# Designing a three-helix minibinder against an AcrR-family regulator

The target is a DNA-binding transcriptional regulator of the AcrR family, from Actinomycetes. The binder is a minibinder of 88 residues.

Target sequence: MPRASGDAEVTAAPTARRTQAERRASTREALVRATVGALVELGYARTTTQEVQRRAGVSRGALTHQFTTKADLVLAAVDHLYEEFSASVRQAAADLPADAAARVRLGVELIWERFHGELFVAAMELWGAARTDPELRAALLPHERRLGAQLRTLAMEVFGEQVARHPQAEAVYQVLLTSMRGQALTYALQPDAPRTGPHVEHWQSIVEAFTARGDRLGS

Starting binder sequence: DDDDDDDDDEADEALIDSLIKLAPETLNDFIDFFGDDGDDDGSLLLLFLFGDDGDDESNFAYLYLMNFFDALGNILRLIVQVMKESED

Structure prediction before any mutation:
Amino acid sequence: MPRASGDAEVTAAPTARRTQAERRASTREALVRATVGALVELGYARTTTQEVQRRAGVSRGALTHQFTTKADLVLAAVDHLYEEFSASVRQAAADLPADAAARVRLGVELIWERFHGELFVAAMELWGAARTDPELRAALLPHERRLGAQLRTLAMEVFGEQVARHPQAEAVYQVLLTSMRGQALTYALQPDAPRTGPHVEHWQSIVEAFTARGDRLGS
Amino acid sequence: DDDDDDDDDEADEALIDSLIKLAPETLNDFIDFFGDDGDDDGSLLLLFLFGDDGDDESNFAYLYLMNFFDALGNILRLIVQVMKESED
């Protein structure tokens, strides 16, 4: 008996079909989000690829297809956190005033308010672990240089052009970064303490002084 | 003109004053961080000096200590840069 060779295709309502590229992107996103959660909750050492697989609901083969090492996975999680952090900062910065002194003072508050989120927690865990993990340190150092440059650019966008074009903008940025980081580390030991103190006013006064120094460039 | 020179000097003084105020607060934070609780055995400095490499508290104390020196160094470097600019 001859077999019918042409099955009629049932016309279905148009629905989006996921391509293989979209499935890989969805799997990558699931792995990255699981890694963020593990890193924040458990720290670097206990964020194993097995734990990430469990949280993401993906196979080991799917994980190893996306990421070669644990360090690559964790650094992708940090990149994701930076994207969220920078989007939040840029959204808030859109409302900053045009007046240079007011802009920089509010900019310090904006940045400080975000200096204890998941990006900071993840960075803290990696910095600490890299002290005794040469493989992590080797991967982390070039990644930190790139991310540091991005953070510096973001901070200059927040503070505005009068600060950004100043010859000492880098030095001011480094004072703010390391001072804010130091203060954030003290609050990691005291999560219930008020996040108040004289440091915000000191940071504001330092950056504001650079809006007042505009005439020194020619001397 | 004289007004421009006075404004520059005032801005430099304000910046140096702000940096000078930040430095002792940074030092006080260090003292509080490492000497905070009154227990003989609970000091983070003792844990840093005598703790095992790779445990979480030792890594945390190391991170804080390295950042502390960077923060003071950055403050001092900026003060020196501003003072060099005002010597002309």
């Amino acid at each position: 008996m001859p077999r019918a060779s042409g099955d009629a295709e049932v016309t279905a309502a148009p629905t989006a079909r996921r391509t293989q590229a979209e499935r890989r992107a969805s799997t990558r996103e699931a792995l990255v989000r699981a890694t963020v959660g593990a890193l924040v909750e458990l720290g670097y050492a206990r964020t194993t690829t097995q734990e990430v697989q469990r949280r993401a609901g993906v196979s080991r083969g799917a994980l190893t297809h996306q990421f070669t090492t644990k360090a690559d996975l964790v650094l992708a999680a940090v990149d994701h956190l930076y994207e969220e952090f920078s989007a939040s900062v840029r959204q808030a910065a859109a409302d900053l005033p045009a007046d240079a002194a007011a802009r920089v003072r509010l900019g310090v508050e904006l940045i400080w308010e975000r200096f204890h989120g998941e990006l900071f927690v993840a960075a803290m865990e990696l910095w600490g672990a890299a002290r005794t993990d040469p493989e992590l340190r080797a991967a982390l150092l070039p990644h930190e240089r790139r991310l540091g440059a991005q953070l510096r650019t973001l901070a200059m966008e927040v503070f505005g052009e009068q600060v950004a074009r100043h010859p000492q903008a880098e030095a001011v940025y480094q004072v703010l970064l390391t001072s804010m980081r130091g203060q954030a580390l003290t609050y990691a030991l005291q999560p219930d303490a008020p996040r108040t103190g004289p440091h915000v006013e000191h940071w504001q006064s330092i950056v504001e002084a650079f809006t007042a120094r505009g005439d020194r460039l020619g001397s | 003109d004289d007004d421009d020179d006075d404004d520059d000097d005032e801005a430099d003084e304000a910046l140096i004053d702000s940096l000078i105020k930040l430095a002792p607060e940074t030092l006080n934070d260090f003292i509080d961080f490492f000497g905070d609780d009154g227990d003989d055995d609970g000091s983070l400095l003792l844990l840093f000096l005598f703790g095992d490499d790779g445990d979480d508290e030792s890594n945390f104390a190391y991170l804080y200590l390295m950042n502390f020196f960077d923060a003071l160094g950055n403050i001092l470097r900026l003060i020196v840069q501003v003072m060099k600019e005002s010597e002309d």

In what follows, every structure and every effect on binding was computed, and none was measured.

The modelled site is a largely helical surface of the target. Its middle is greasy, with Val172, Val175, Leu185, Leu189, Ile206, Ala209 and Phe210. Around this lie polar and charged residues: Glu125, Arg131, Arg181, His199, Arg213 and Arg216.

The binder met this surface with its first and third helices. On helix 1, binder Leu15, Leu19 and Leu22 faced the target's Ile206, while binder Asp12 paired with target Arg213. On helix 3, binder Phe60, Leu63 and Tyr64 covered the region around target Leu185, and binder Asn67 and Asn74 hydrogen-bonded to the target helix containing Gln174 and Thr178. Helix 2 made no listed contact.

## D12W, L19F and N74F

The first variant combined D12W and L19F on helix 1 with N74F on helix 3, and it brought a large predicted loss. In the starting design, binder Asp12 formed a salt bridge with target Arg213, Leu19 lay against target Ile206, and Asn74 hydrogen-bonded to target Thr178 and the backbone of target Gln174. The variant's placement was too uncertain for its new contacts to be read. Tryptophan cannot replace the salt bridge, nor phenylalanine the side-chain hydrogen bonds, which probably contributed, but the three changes cannot be separated. The starting design remained the best design so far.

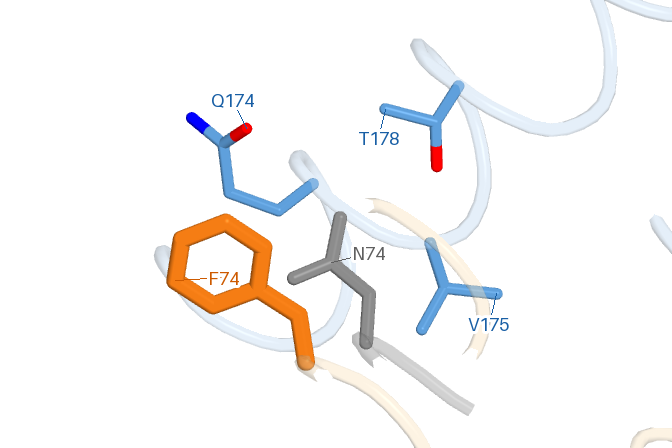
N74F, with the variant laid onto the earlier design's pose, near target Gln174, Val175 and Thr178; the old side chain is gray, the new one orange and the target's residues blue. These views use one predicted model apiece and draw its polar contacts as dashes; only those that persist from model to model count as bonds in the text.

## E25L

Changing Glu25 to leucine, toward the end of helix 1, left predicted affinity about the same. Both side chains packed against target Pro198 and His199. The glutamate had made no salt bridge or hydrogen bond there, so its charge was probably doing little. The change was not carried forward.

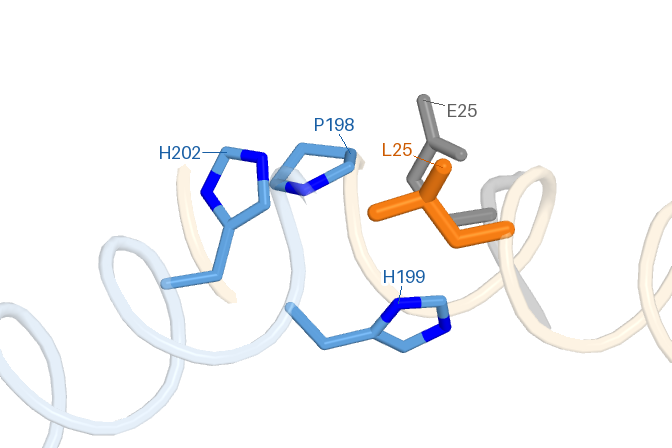
E25L beside target Pro198, His199 and His202.

## D8W, F33L and L63D

With D8W and F33L on helix 1 and L63D on helix 3, the modelled interface deteriorated. Binder Leu63 had packed against target Met124, Trp127 and Leu185; Asp63 made only slight contact in that area. Leu33 kept the contacts of Phe33 with target Thr186 and Leu189, whereas Trp8 lost the earlier contact with target Arg216. Hydrogen bonds from binder Ser58 to target Arg131 and from binder Asn59 to the backbone of target Gly128 also disappeared. A charged aspartate among nonpolar side chains is a likely cause, though not an isolated one. The best design so far was unchanged.

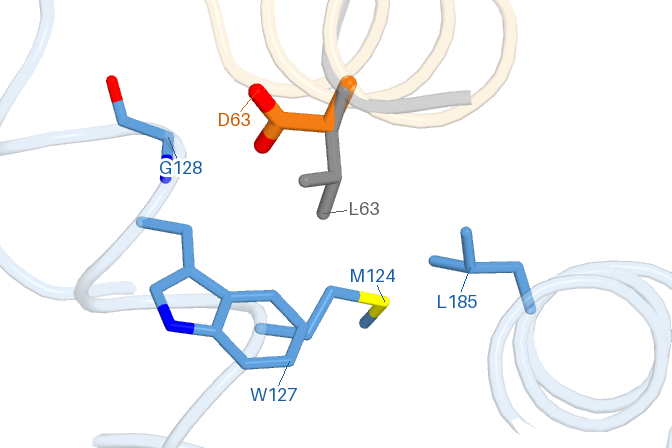
L63D beside target Met124, Trp127, Gly128 and Leu185.

## D8N and D12E

The pair D8N and D12E, near the start of helix 1, was computed to be neutral. Asn8 swapped the contact with target Arg216 for a light touch on Gly214. Glu12 kept the negative charge of Asp12 but not its salt bridge with target Arg213. A few contacts from binder Leu22, Phe33 and Ile75 were lost too, and the contact list does not explain why the prediction held steady. Neither change was kept.

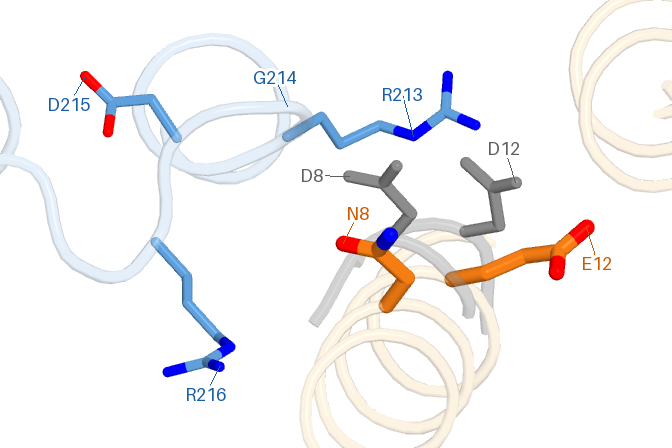
D8N and D12E beside target Arg213, Gly214, Asp215 and Arg216.

## D8F, T26E and D29N

Three helix 1 changes, D8F, T26E and D29N, together gave a predicted gain. Binder Thr26 had only brushed target His199; Glu26 hydrogen-bonded to target Ser179 and packed against it. Asp29 had hydrogen-bonded to target His199, and Asn29 kept that bond while adding one to Gln183 and packing against Thr186. Phe8 lost the contact with target Arg216, so the gain more likely came from the new polar contacts at 26 and 29, although no variant tested them singly. All three changes were carried forward in the new best design so far.

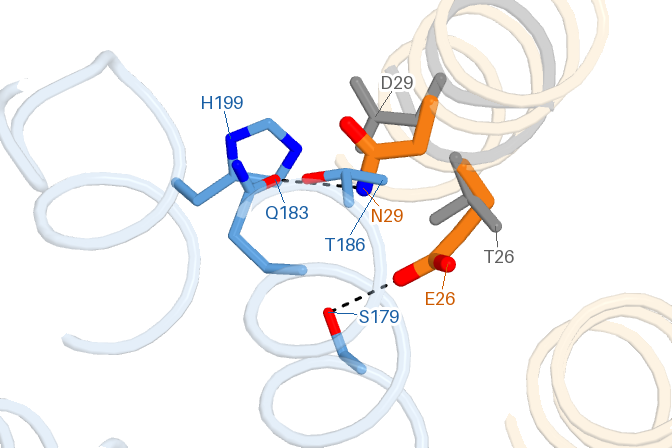
T26E and D29N beside target Ser179, Gln183, Thr186 and His199.

## N59Q

Lengthening Asn59 to glutamine, near the start of helix 3, made almost no difference to predicted affinity. Binder Asn59 had packed against target Gly128 and hydrogen-bonded to its backbone and to Arg131. Gln59 kept the packing but lost both hydrogen bonds, which suggests that those bonds added little here. Asparagine stayed.

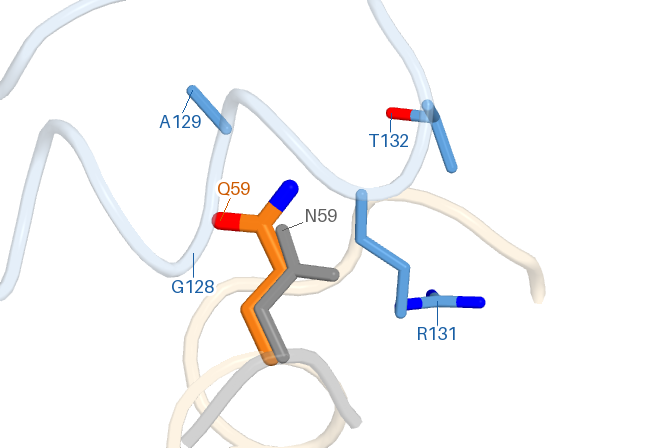
N59Q beside target Gly128, Ala129, Arg131 and Thr132.

## A14R and Y64L

A14R on helix 1, joined with Y64L on helix 3, was computed to be unfavorable. Binder Tyr64 had lain against target Gly182 and Leu185; Leu64 kept only Leu185. Arg14 gained no more than light contact with target Ala209 and Ala212. Leucine is smaller than tyrosine and has no aromatic ring, so it probably covers this patch less well, but the arginine may share the blame. The best design so far retained Ala14 and Tyr64.

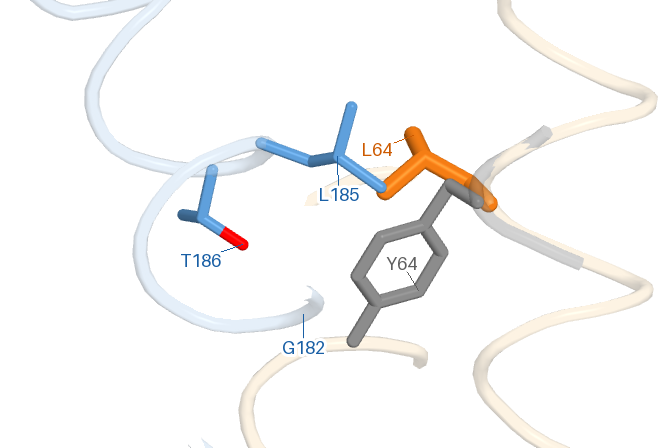
Y64L beside target Gly182, Leu185 and Thr186.

## A71M

When Ala71, midway along helix 3, became methionine, predicted affinity decreased. The alanine had packed against target Thr178, and the methionine reached both Thr178 and Ser179. Elsewhere, binder Leu22 lost target Trp203, Glu26 lost its packing on Ser179, and Asn29 lost its packing on Thr186. The larger side chain probably crowds a close approach between the chains, costing more than its own added contact returned. Since this was a single change, the loss belongs to it. Alanine was retained.

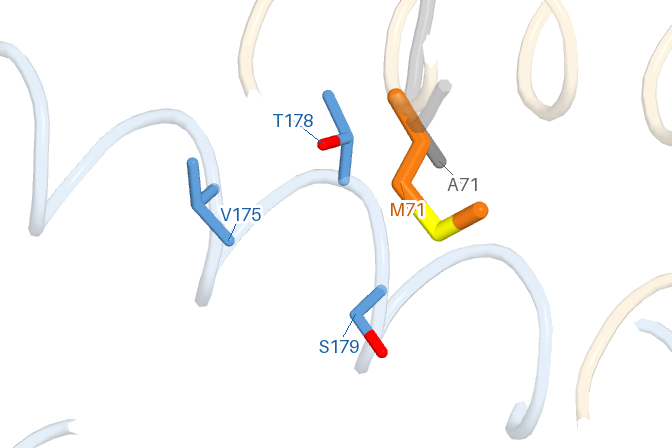
A71M beside target Val175, Thr178 and Ser179.

## F60Y and Y62L

F60Y and Y62L, two nearby changes on helix 3, left the prediction essentially level. Binder Phe60 had packed against target Met124, Leu185, Ala188 and Leu189. Tyr60 kept Met124 and Leu189 and hydrogen-bonded to target Glu125, which may have offset the lost packing. Leu62 still lay against target Arg131, as Tyr62 had. The pair was not carried forward.

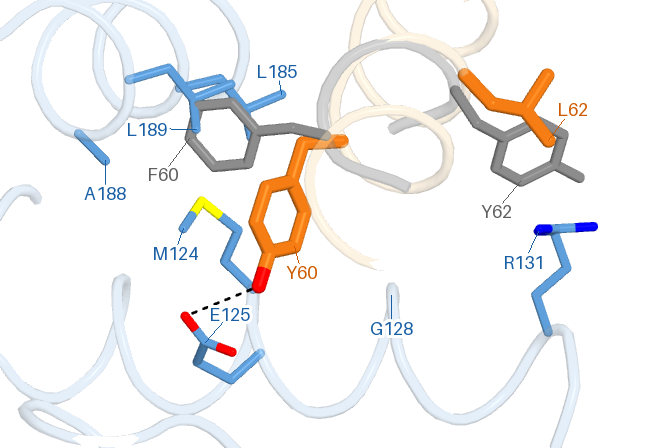
F60Y and Y62L beside target Met124, Glu125, Gly128, Arg131, Leu185, Ala188 and Leu189.

## L15F

Replacing Leu15 on helix 1 with phenylalanine improved the modelled interface. Both side chains packed against target Ile206, Ala209, Phe210 and Arg213, so the list of neighbors did not change. Phenylalanine's larger, aromatic side chain probably covers this mostly nonpolar patch better. The gain came despite lost contacts from binder Leu19 to target Val175 and from binder Phe33 to target Leu185. L15F was carried into the new best design so far.

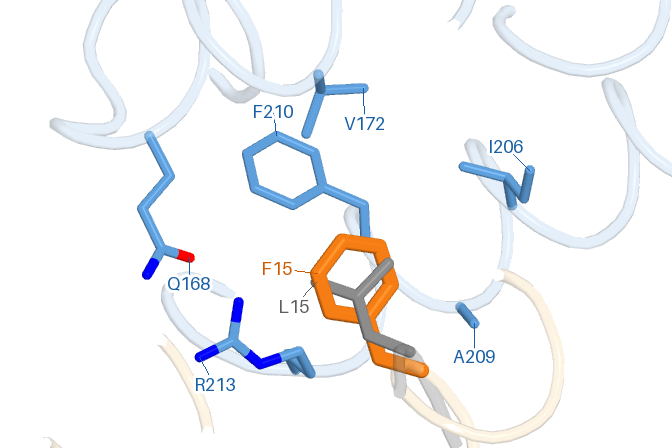
L15F beside target Gln168, Val172, Ile206, Ala209, Phe210 and Arg213.

## F15M and G42E

The variant with F15M on helix 1 and G42E in a loop showed a predicted loss. Met15 kept target Ala209, Phe210 and Arg213 but gave up Ile206. Residue 42 had no lasting contact with the target before or after. Losing the aromatic ring at 15 is the likelier cause, although G42E was not tested alone. A regained salt bridge between binder Asp53 and target Arg131 did not rescue the prediction, and Phe15 stayed.

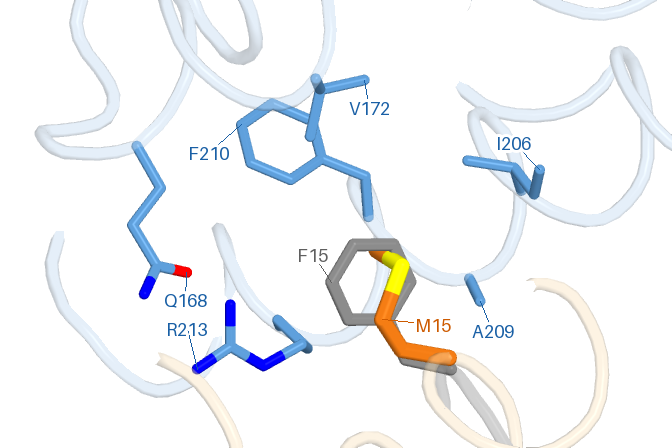
F15M beside target Gln168, Val172, Ile206, Ala209, Phe210 and Arg213.

## E26Q, N67D and M83E

Combining E26Q on helix 1 with N67D and M83E on helix 3 sharply reduced predicted affinity. Binder Glu26 had hydrogen-bonded to target Ser179, and Asn67 to target Arg181 and the backbone of Thr178; Met83 had no lasting target contact. The model could not place this variant reliably, so the contacts neither explain the loss nor assign it to one change. All three were left out.

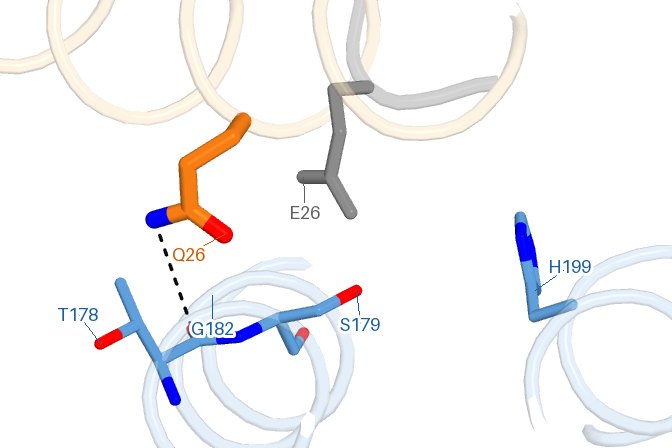
E26Q beside target Thr178, Ser179, Gly182 and His199.

## F48A and D56R

F48A on helix 2, paired with D56R at the start of helix 3, was computed to be favorable. Neither original side chain had a stable contact with the target. Arg56 formed a salt bridge with target Glu125, packed against it, and hydrogen-bonded to the backbone of Val40, while Ala48 only grazed target Arg131. The new pairing of opposite charges at 56 is the likely source of the gain, though F48A was never separated from it. The pair outweighed two losses: the hydrogen bond from binder Asn59 to the backbone of target Gly128, and the salt bridge between binder Glu85 and target Arg213. Both changes entered the new best design so far.

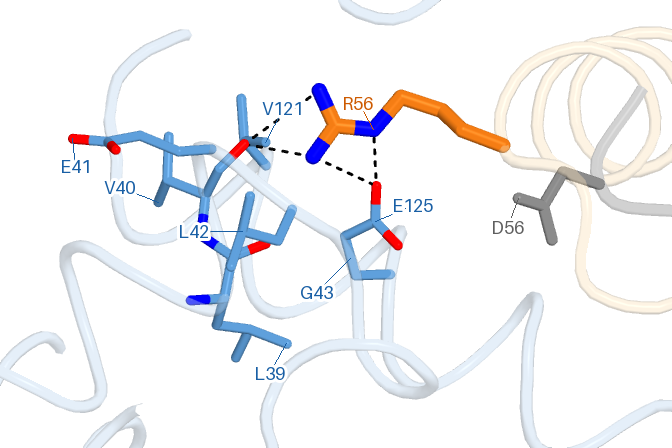
D56R beside target Leu39, Val40, Glu41, Leu42, Gly43, Val121 and Glu125.

## E57Q and Q81R

E57Q and Q81R, at opposite ends of helix 3, had no appreciable predicted effect. Residue 57 touched target Leu189 only lightly in either form. Arg81 kept the packing of Gln81 on target Gln168 and added a hydrogen bond to the backbone of Pro167. Contacts from binder Leu78 to Gln168 and from Val82 to Arg213 were lost, which may have balanced that addition. The best design so far stood.

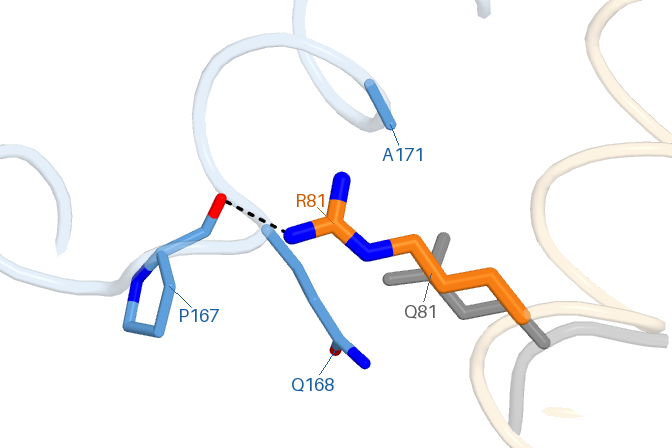
Q81R beside target Pro167, Gln168 and Ala171.

## F15W and Q81E

Putting F15W on helix 1 together with Q81E on helix 3 produced a large predicted loss. Trp15 touched the same target residues as Phe15: Val172, Ala209, Phe210 and Arg213. Glu81 had weaker contact with Gln168 than Gln81 did. A salt bridge between binder Glu85 and target Arg213 returned without compensating. Tryptophan may be too bulky for this patch, but the contacts do not account for so large a drop, and the two changes remain entangled. Neither was adopted.

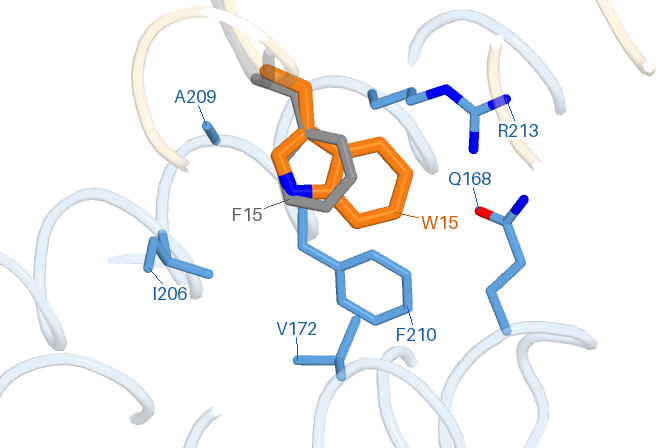
F15W beside target Gln168, Val172, Ile206, Ala209, Phe210 and Arg213.

## S18A and F60L

S18A on helix 1 and F60L on helix 3 together left predicted affinity nearly unchanged. Ala18 packed against target Ser205 and Ile206 just as Ser18 had. Leu60 kept target Met124 and Leu189 but lost Glu125, Leu185 and Ala188. Binder Asn59 regained its hydrogen bond to the backbone of target Gly128, while Arg56 lost the one to Val40; these shifts may have roughly cancelled. Ser18 and Phe60 were retained.

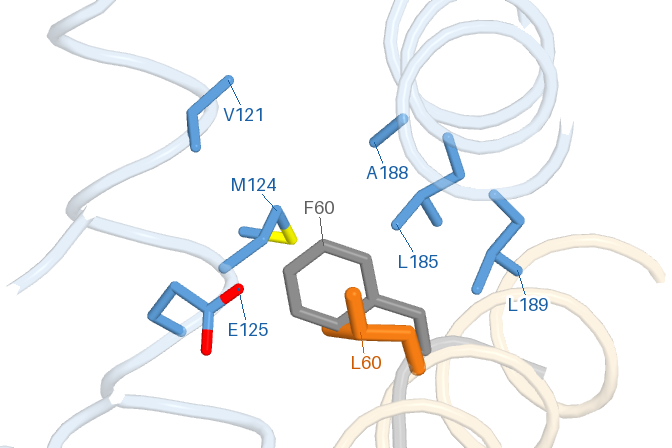
F60L beside target Val121, Met124, Glu125, Leu185, Ala188 and Leu189.

## The final design

The overall best design carries D8F, L15F, T26E, D29N, F48A and D56R, and its predicted improvement over the start is large.

Final binder sequence: DDDDDDDFDEADEAFIDSLIKLAPEELNNFIDFFGDDGDDDGSLLLLALFGDDGDRESNFAYLYLMNFFDALGNILRLIVQVMKESED

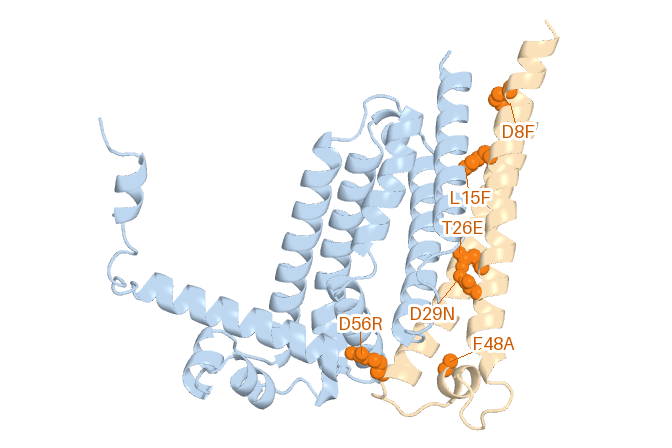
The whole final complex, with the target in pale blue, the binder in pale orange, and the side chains that differ from the start as orange spheres.

## What this target wants from a binder

The predictions favor a nonpolar core on two helices, with polar and charged partners placed around it. At binder position 15, facing target Ala209 and Phe210, phenylalanine was favored over leucine. Methionine and tryptophan came with losses, each alongside another change. Position 63 appears to need a nonpolar side chain near target Met124, Trp127 and Leu185, and aspartate is best avoided there. Position 60 was more forgiving: phenylalanine, tyrosine and leucine gave similar predictions, the last two in paired variants. Tyrosine at 64 looks worth keeping, though its replacement was tested only with A14R.

Around the core, the predictions favor arginine at 56 to meet target Glu125, glutamate at 26 near Ser179, and asparagine at 29 near Gln183 and His199, all with the caution that they arrived in combinations. Asn67 and Asn74 make several hydrogen bonds and are sensible to preserve, but neither was tested alone. Asp12 can pair with target Arg213, yet losing that salt bridge in D12E cost nothing apparent.

Position 71 calls for a small residue, since methionine alone was unfavorable even with more direct contact. Positions 25 and 59 tolerated single changes, so they offer room to adjust other properties. The broad advice is to match charge and size to the local surface, and not to judge a change by its number of neighbors alone.